The target is a putative peptidase M15 from Termititenax.

Target sequence: MGSLSEHFDNAMFACKCGKCRQELKVSLTLVGILEDVVAKFNQPLIIRRGFVCDQIELEEPGPKRNYHGIGKAVDFAPQDAQLLPEIFRYLETFPEISGLGYDPDSGYIHVDLREKEPVKWIYQRNLEKELTAELRAHYGLGADVAADRCRKSVSLEMPLEVKLEG

Starting binder: QKFYLRILLRIYRIAKRFVPKKDEKKFEDFFRDFYFLYRYKAENNTDEEKDKELFKYFLKLMQELFKKYGVTLKIN

Modelled complex:
Amino acid sequence: MGSLSEHFDNAMFACKCGKCRQELKVSLTLVGILEDVVAKFNQPLIIRRGFVCDQIELEEPGPKRNYHGIGKAVDFAPQDAQLLPEIFRYLETFPEISGLGYDPDSGYIHVDLREKEPVKWIYQRNLEKELTAELRAHYGLGADVAADRCRKSVSLEMPLEVKLEG
Amino acid sequence: QKFYLRILLRIYRIAKRFVPKKDEKKFEDFFRDFYFLYRYKAENNTDEEKDKELFKYFLKLMQELFKKYGVTLKIN
């Protein structure tokens, strides 16, 4: 049991500067998304980049490029790199995710919770590009999936012993 | 108890989508306090029946919250 959740500790998301003292700088929404990925794929995840403090972000201020600076972004990789495309496709179904980046060369996925129009992108040789249908086909990502952001009906599967009466 | 923690996080991320912006921080603060209290009780081998009651209490609050915001919640 980690300090945040079953598989994750605060330290996994800590800024790499080693100097900042913020105890919890990762959204519990992100932690929940990552836990759902672990459960879906039975696969440990490696946090490549979590919170990034002011000391590192001073040269590029701005919420849309540095959601890591407010605990609303995470870069992560599965232990089995072959699962990267399937995990990306699973995350495309999440209406909570509004920034979704794919880096097949470095082997990671970026997730953020920006309060703007959803965007998806891809990195090729460290260059950010639009995720076109041709690039999706090349990398085996399937057809574009639009998460259902207008749905007002939610279903939850619960153990019988905790179901509510009525 | 690990199953309940993941369910709490899932309910939170779903519910948060429907909370008005003016109430987002209050909801986030409430959930954070509740989540870590629940986690603390579960890790310290407290009364399992009381832990289930606490989880059911949270579900009832979320059911009321969804009703307030016009969201249909089905628990199967």
């Amino acid at each position: 049991m980690g300090s945040l959740s079953e598989h994750f500790d605060n330290a996994m998301f800590a800024c790499k500067c080693g100097k900042c003292r913020q105890e919890l700088k990762v959204s519990l929404t992100l932690v929940g998304i990552l836990e759902d990925v672990v459960a879906k794929f039975n696969q440990p995840l490696i946090i490549r980049r979590g919170f990034v403090c002011d000391q590192i972000e001073l040269e590029e201020p701005g919420p849309k490029r540095n959601y890591h600076g407010i605990g609303k972004a995470v870069d992560f990789a599965p232990q089995d790199a072959q699962l990267l495309p399937e995990i990306f496709r699973y995350l495309e179904t999440f209406p909570e995710i509004s920034g979704l980046g794919y880096d097949p060369d470095s082997g990671y996925i970026h997730v953020d919770l920006r309060e703007k129009e959803p965007v998806k992108w891809i990195y090729q040789r460290n260059l950010e590009k639009e995720l076109t249908a041709e690039l999706r086909a090349h990398y085996g990502l399937g057809a574009d999936v639009a998460a259902d952001r207008c749905r007002k009906s939610v279903s939850l599967e619960m153990p019988l012993e905790v179901k509510l009466e009525g | 108890q690990k199953f309940y923690l993941r369910i709490l996080l899932r309910i939170y991320r779903i519910a948060k989508r429907f909370v008005p912006k003016k109430d987002e921080k209050k909801f986030e603060d409430f959930f954070r306090d509740f989540y870590f209290l629940y986690r603390y009780k579960a890790e310290n081998n407290t009364d399992e029946e009381k832990d289930k009651e606490l989880f059911k209490y949270f579900l009832k609050l979320m059911q009321e919250l969804f009703k307030k915001y016009g969201v249909t919640l089905k628990i199967n």

Every structure and every effect on binding described here was computed from a prediction of the interface, and none was measured.

The first mutant, R13Q with F36N and F55L, gave a large predicted loss. In the binder's first helix, R13 had formed salt bridges with the target's D36 and E96, and neutral glutamine reached only E96. N36 lost phenylalanine's contacts with target L4 and L24, while L55 let go of target M158. Charge pairing and hydrophobic packing suffered together, so either could be responsible.

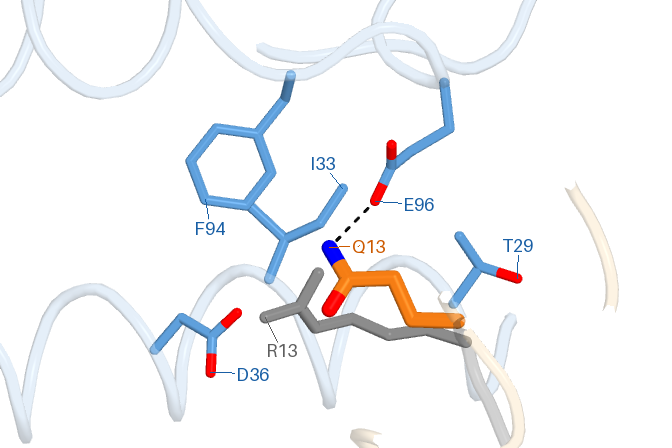
R13Q near target T29, D36, F94 and E96, with the old side chain gray, the new one orange and target residues blue. Dashes in these pictures mark polar contacts in a single prediction; only those that persist from model to model count as bonds in the text.

With R17K, K56N and I75A, predicted binding was much weaker. K17 kept its contact with target E96 but lacked arginine's hydrogen bond to the backbone of target R149. N56, in the third helix, and A75, in the binder's strand, both lost their grip on the target's C-terminal tail, and the pose shifted.

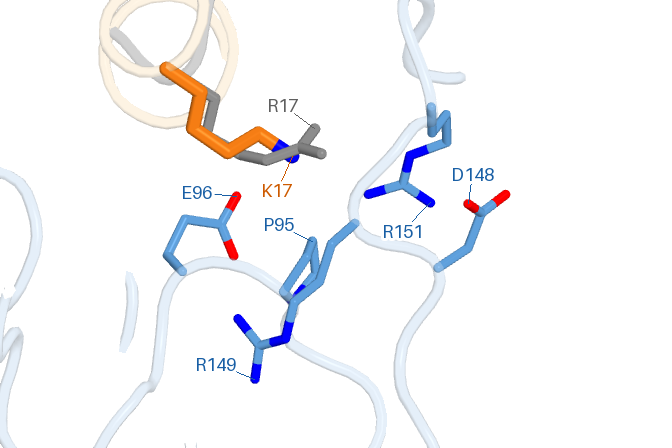
R17K beside target P95, E96 and R149.

L5A with A42L was computed to be favorable and became the best design so far. A5 gave up leucine's contact with target M1, and position 42 made no steady contact before or after, so local contacts don't explain the gain. The binder did settle differently: its Y4 now lay against target M158, its I7 against L156, and its R6 paired with E157.

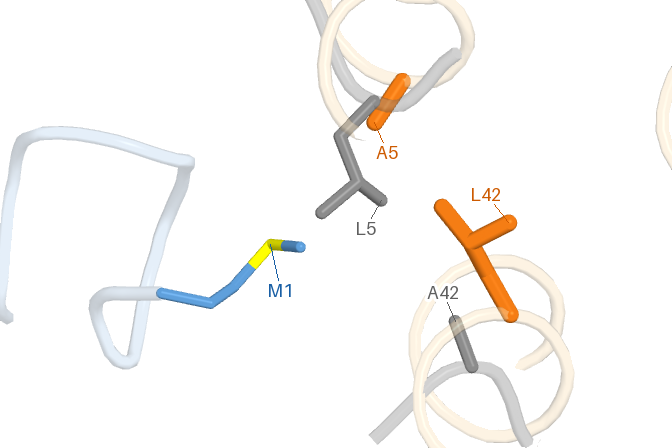
L5A and A42L, shown with target M1.

Adding F18M and F31I to that design brought a predicted loss. Methionine preserved position 18's contacts with target K152 and L164 and also reached E165 and G166. In the second helix, however, I31 no longer touched target L28. A shorter, branched side chain may be unable to span the gap that the phenyl ring had filled.

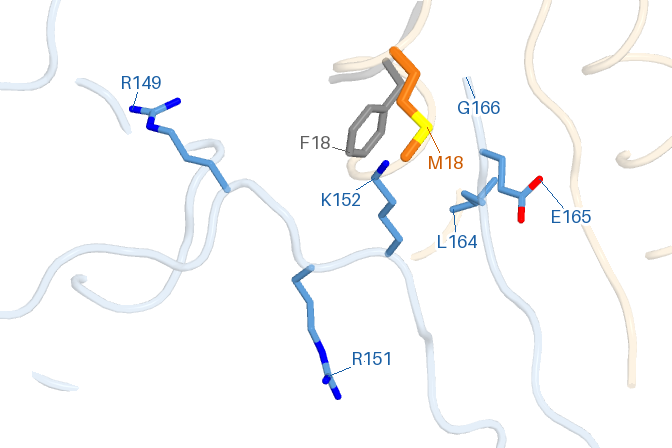
F18M among target K152, L164, E165 and G166.

Predicted binding was also weaker for R17W, F55N and L73Y. Tryptophan stayed against target P95 but lost E96 and the hydrogen bond to the R149 backbone. Small, polar N55 left target M158, and the bulkier Y73 left L164 as the pose moved. Giving up hydrophobic contacts along the tail plausibly contributed.

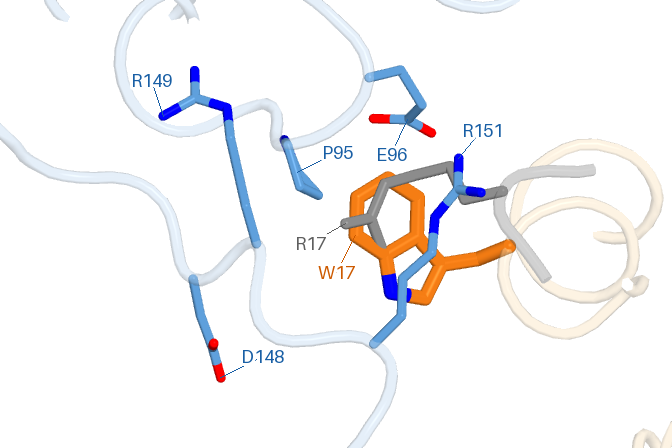
R17W near target P95, R149 and R151.

The pair R17I and R39E was computed to be strongly unfavorable. I17 touched only target P95. R39, in the second helix, had hydrogen-bonded to the backbone of target G2, S3 and L4, whereas glutamate hardly reached this segment. A carboxylate cannot donate hydrogen bonds as arginine does, though its share of the loss is unknown.

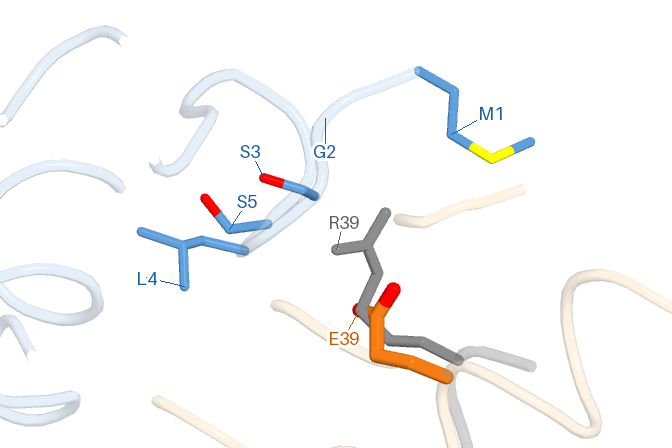
R39E alongside target residues M1 to S5.

F18W, F31Q and E43R together produced a large predicted loss. The binder could not be placed reliably, leaving no new contacts to interpret. F18 had rested on target K152 and L164, F31 on L28, and E43 on M1. Extra bulk at 18 or a polar group facing the target's leucine might have spoiled the fit.

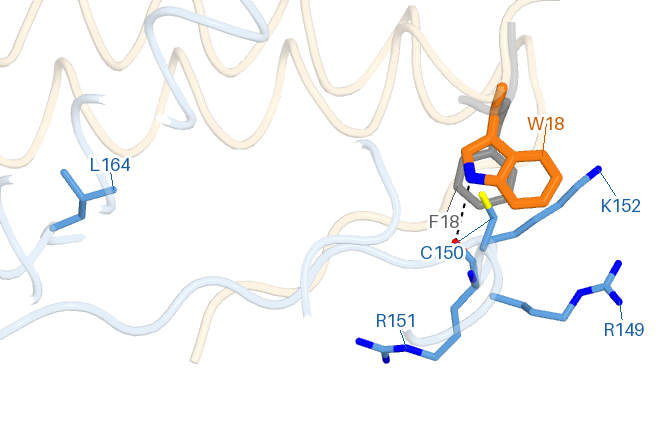
F18W with target R151, K152 and L164.

For R17F, R32H and L59M, predicted binding fell sharply. F17 still lay against target P95, E96 and R149, but its ring could not hydrogen-bond. R32 had bonded to the backbone of target V26 and leaned on L28, and the shorter histidine merely grazed L28. In the shifted pose, M59 exchanged target V162 for M158 and L164.

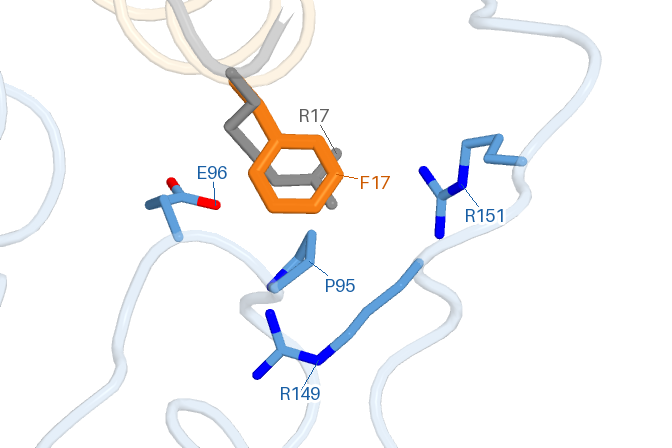
R17F against target P95, E96 and R149.

The mutant carrying Y12F, F36Y and E43P was another large predicted loss. Both aromatic swaps kept their partners, F12 on target L28 and Y36 on target L4. P43 lost target M1, and the binder moved. Proline lacks the backbone NH that a helix relies on, so it may have distorted the second helix.

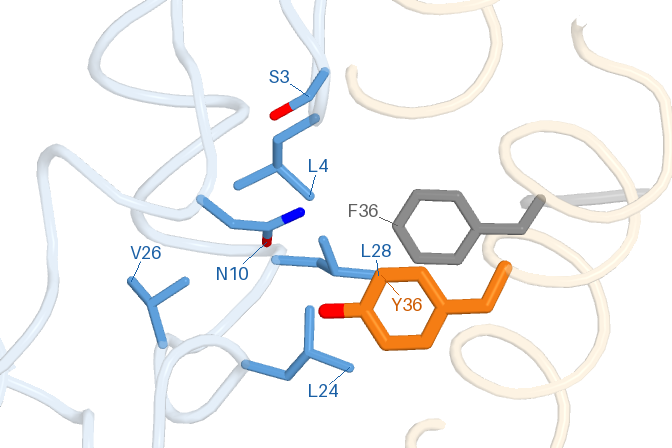
F36Y near target L4, L24 and L28.

R10H, K21L and E28K were computed to be highly unfavorable, and no dependable pose emerged. R10 had formed salt bridges with target D36 and E157, and K21 with target E115, while binder E28 had scarcely been involved. Mostly uncharged histidine and nonpolar leucine are poor partners for acidic residues, which may account for the loss.

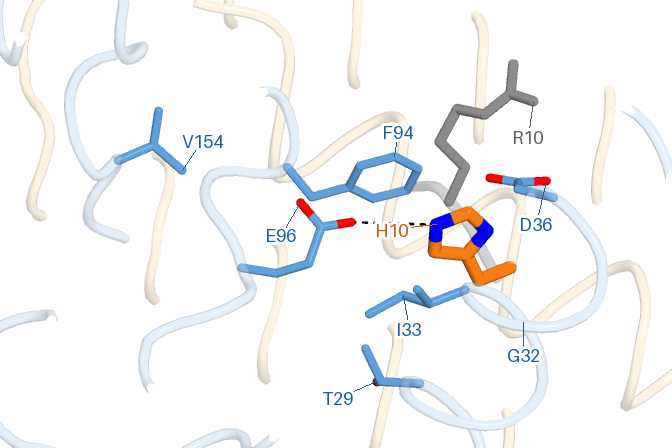
R10H with target D36, E96 and V154.

Combining F18L, F36Y and R39Y made predicted binding far weaker. L18 no longer reached target K152 or L164. Y36 again kept target L4, and Y39 lay along the target's N-terminus, hydrogen-bonding to the S5 backbone. The pose shifted, and the clearest local cost was at 18, where leucine may be too short.

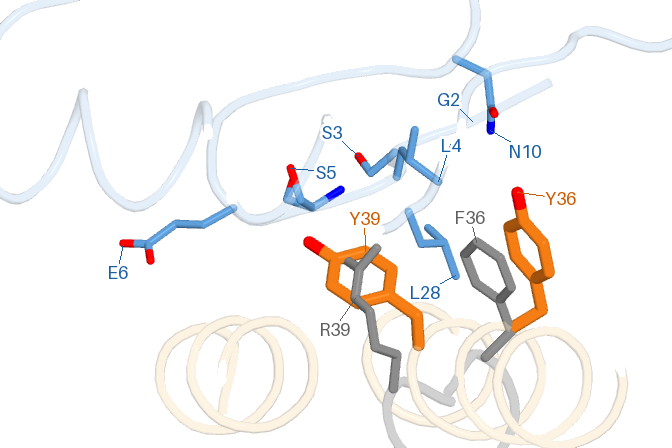
R39Y and F36Y beside target S3, L4 and S5.

A large predicted loss followed F36I with F55M. I36 lost target L4, M55 moved from target M158 to V162, and the displaced binder lost the salt bridge from its R6 to target E157. Both new residues are hydrophobic, which suggests that ring shape or size matters at one or both positions.

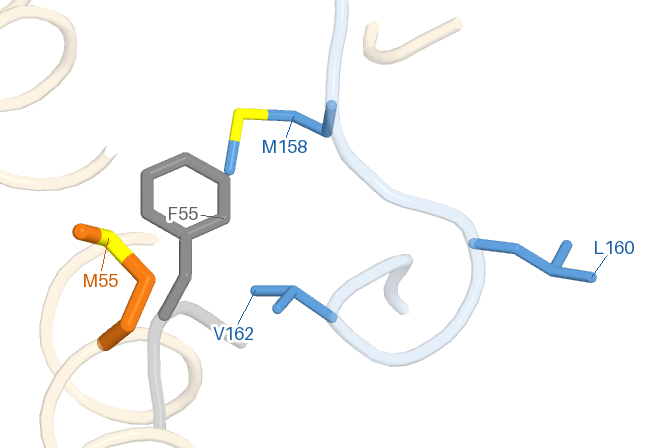
F55M near target M158, L160 and V162.

With R10L, R13E and E28F, predicted binding was much weaker, and the binder's placement was too uncertain to read. The substitutions removed the arginines that had paired with target D36, E96 and E157. Glutamate at 13 would also bring a negative charge to that acidic patch, making repulsion a likely contributor.

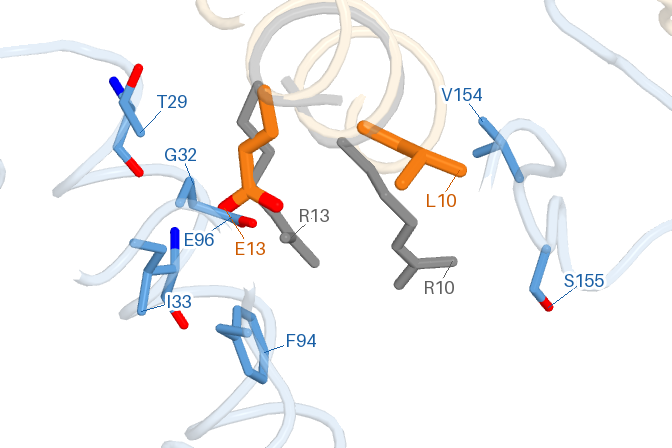
R13E and R10L, laid onto the earlier design's pose, near target T29, E96 and V154.

R17M, R39V and E43K delivered a predicted gain and were carried into the best design so far. M17 kept contact with target P95 and E96, giving up the hydrogen bond to R149 but also removing a positive charge beside that arginine. V39 surrendered its predecessor's hydrogen bonds and touched only target M1, as did K43. Meanwhile, the backbone of binder Y4, A5 and R6 formed new hydrogen bonds with target E6. Those bonds may have helped, although no single substitution can be credited.

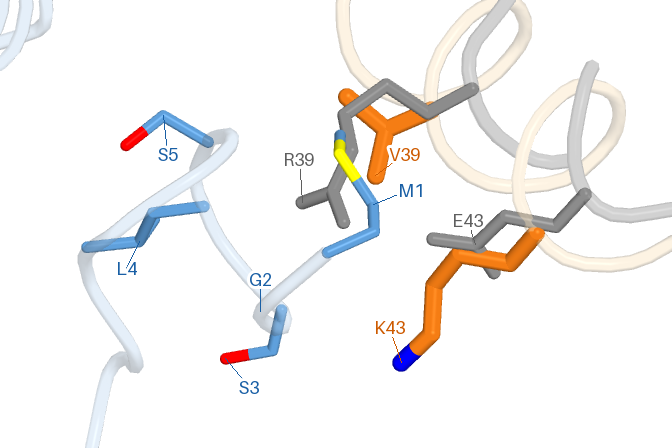
R39V and E43K beside target residues M1 to S5.

On this new background, K25D, K52E and L59Q were computed to be very unfavorable. Position 25 had no steady contact in either form. In the third helix, E52 lost target M158 and Q59 lost target V162, a nonpolar partner better suited to leucine. The pose shifted, and binder Y4 and A5 lost their bonds to target E6.

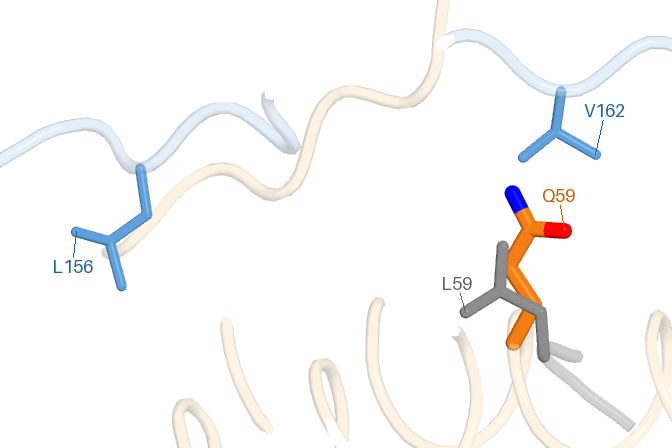
L59Q with target L156 and V162.

K2P, I7M and L59Q likewise gave a large predicted loss. P2 gained contact with target M1 and E6, while M7 traded target L156 for M158. Once more, Q59 made no steady contact and binder Y4 and A5 came away from target E6. The repeated pattern casts suspicion on L59Q, though it was never tried alone.

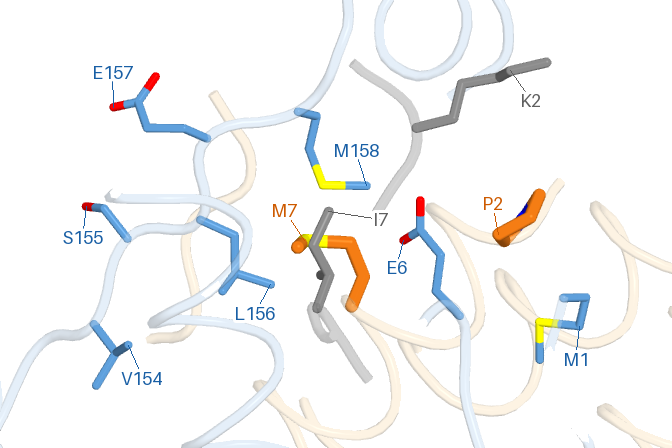
I7M and K2P near target M1, E6, L156 and M158.

The best design overall carried L5A, A42L, R17M, R39V and E43K, and its predicted binding was stronger than the starting binder's.

Final binder: QKFYARILLRIYRIAKMFVPKKDEKKFEDFFRDFYFLYVYKLKNNTDEEKDKELFKYFLKLMQELFKKYGVTLKIN

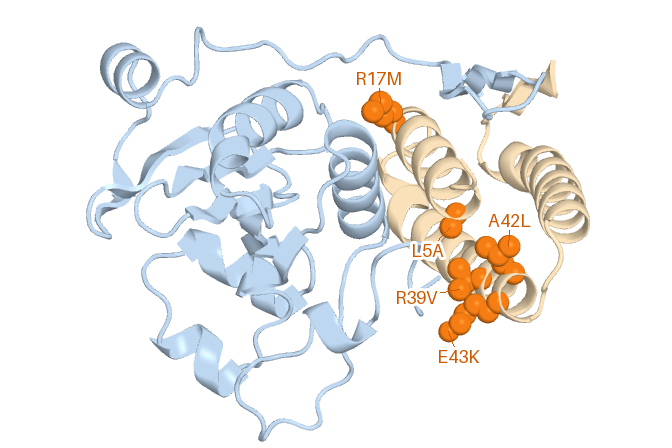
The final complex, with the target pale blue, the binder pale orange and side chains that differ from the start as orange spheres.

The predictions favored a binder with arginines at 6, 10 and 13 facing the target's acidic D36, E96 and E157, and lysine at 21 opposite E115. On the second helix, they favored F31, Y35 and F36 over the target's L4 and L28, with R32 reaching the V26 backbone. The target's tail was held by the binder's hydrophobic I7, I11, F18, F55, L59 and L73, and by backbone pairing with its strand. Methionine at 17, valine at 39 and lysine at 43 worked as a set, accompanied by hydrogen bonds from the start of the first helix to target E6.

Because every mutant combined substitutions, the cautions are inferences. The predictions argued against neutralizing or reversing the charges at 10 and 13, replacing the interface phenylalanines, putting polar residues against the tail's hydrophobic side chains, and introducing proline at 43.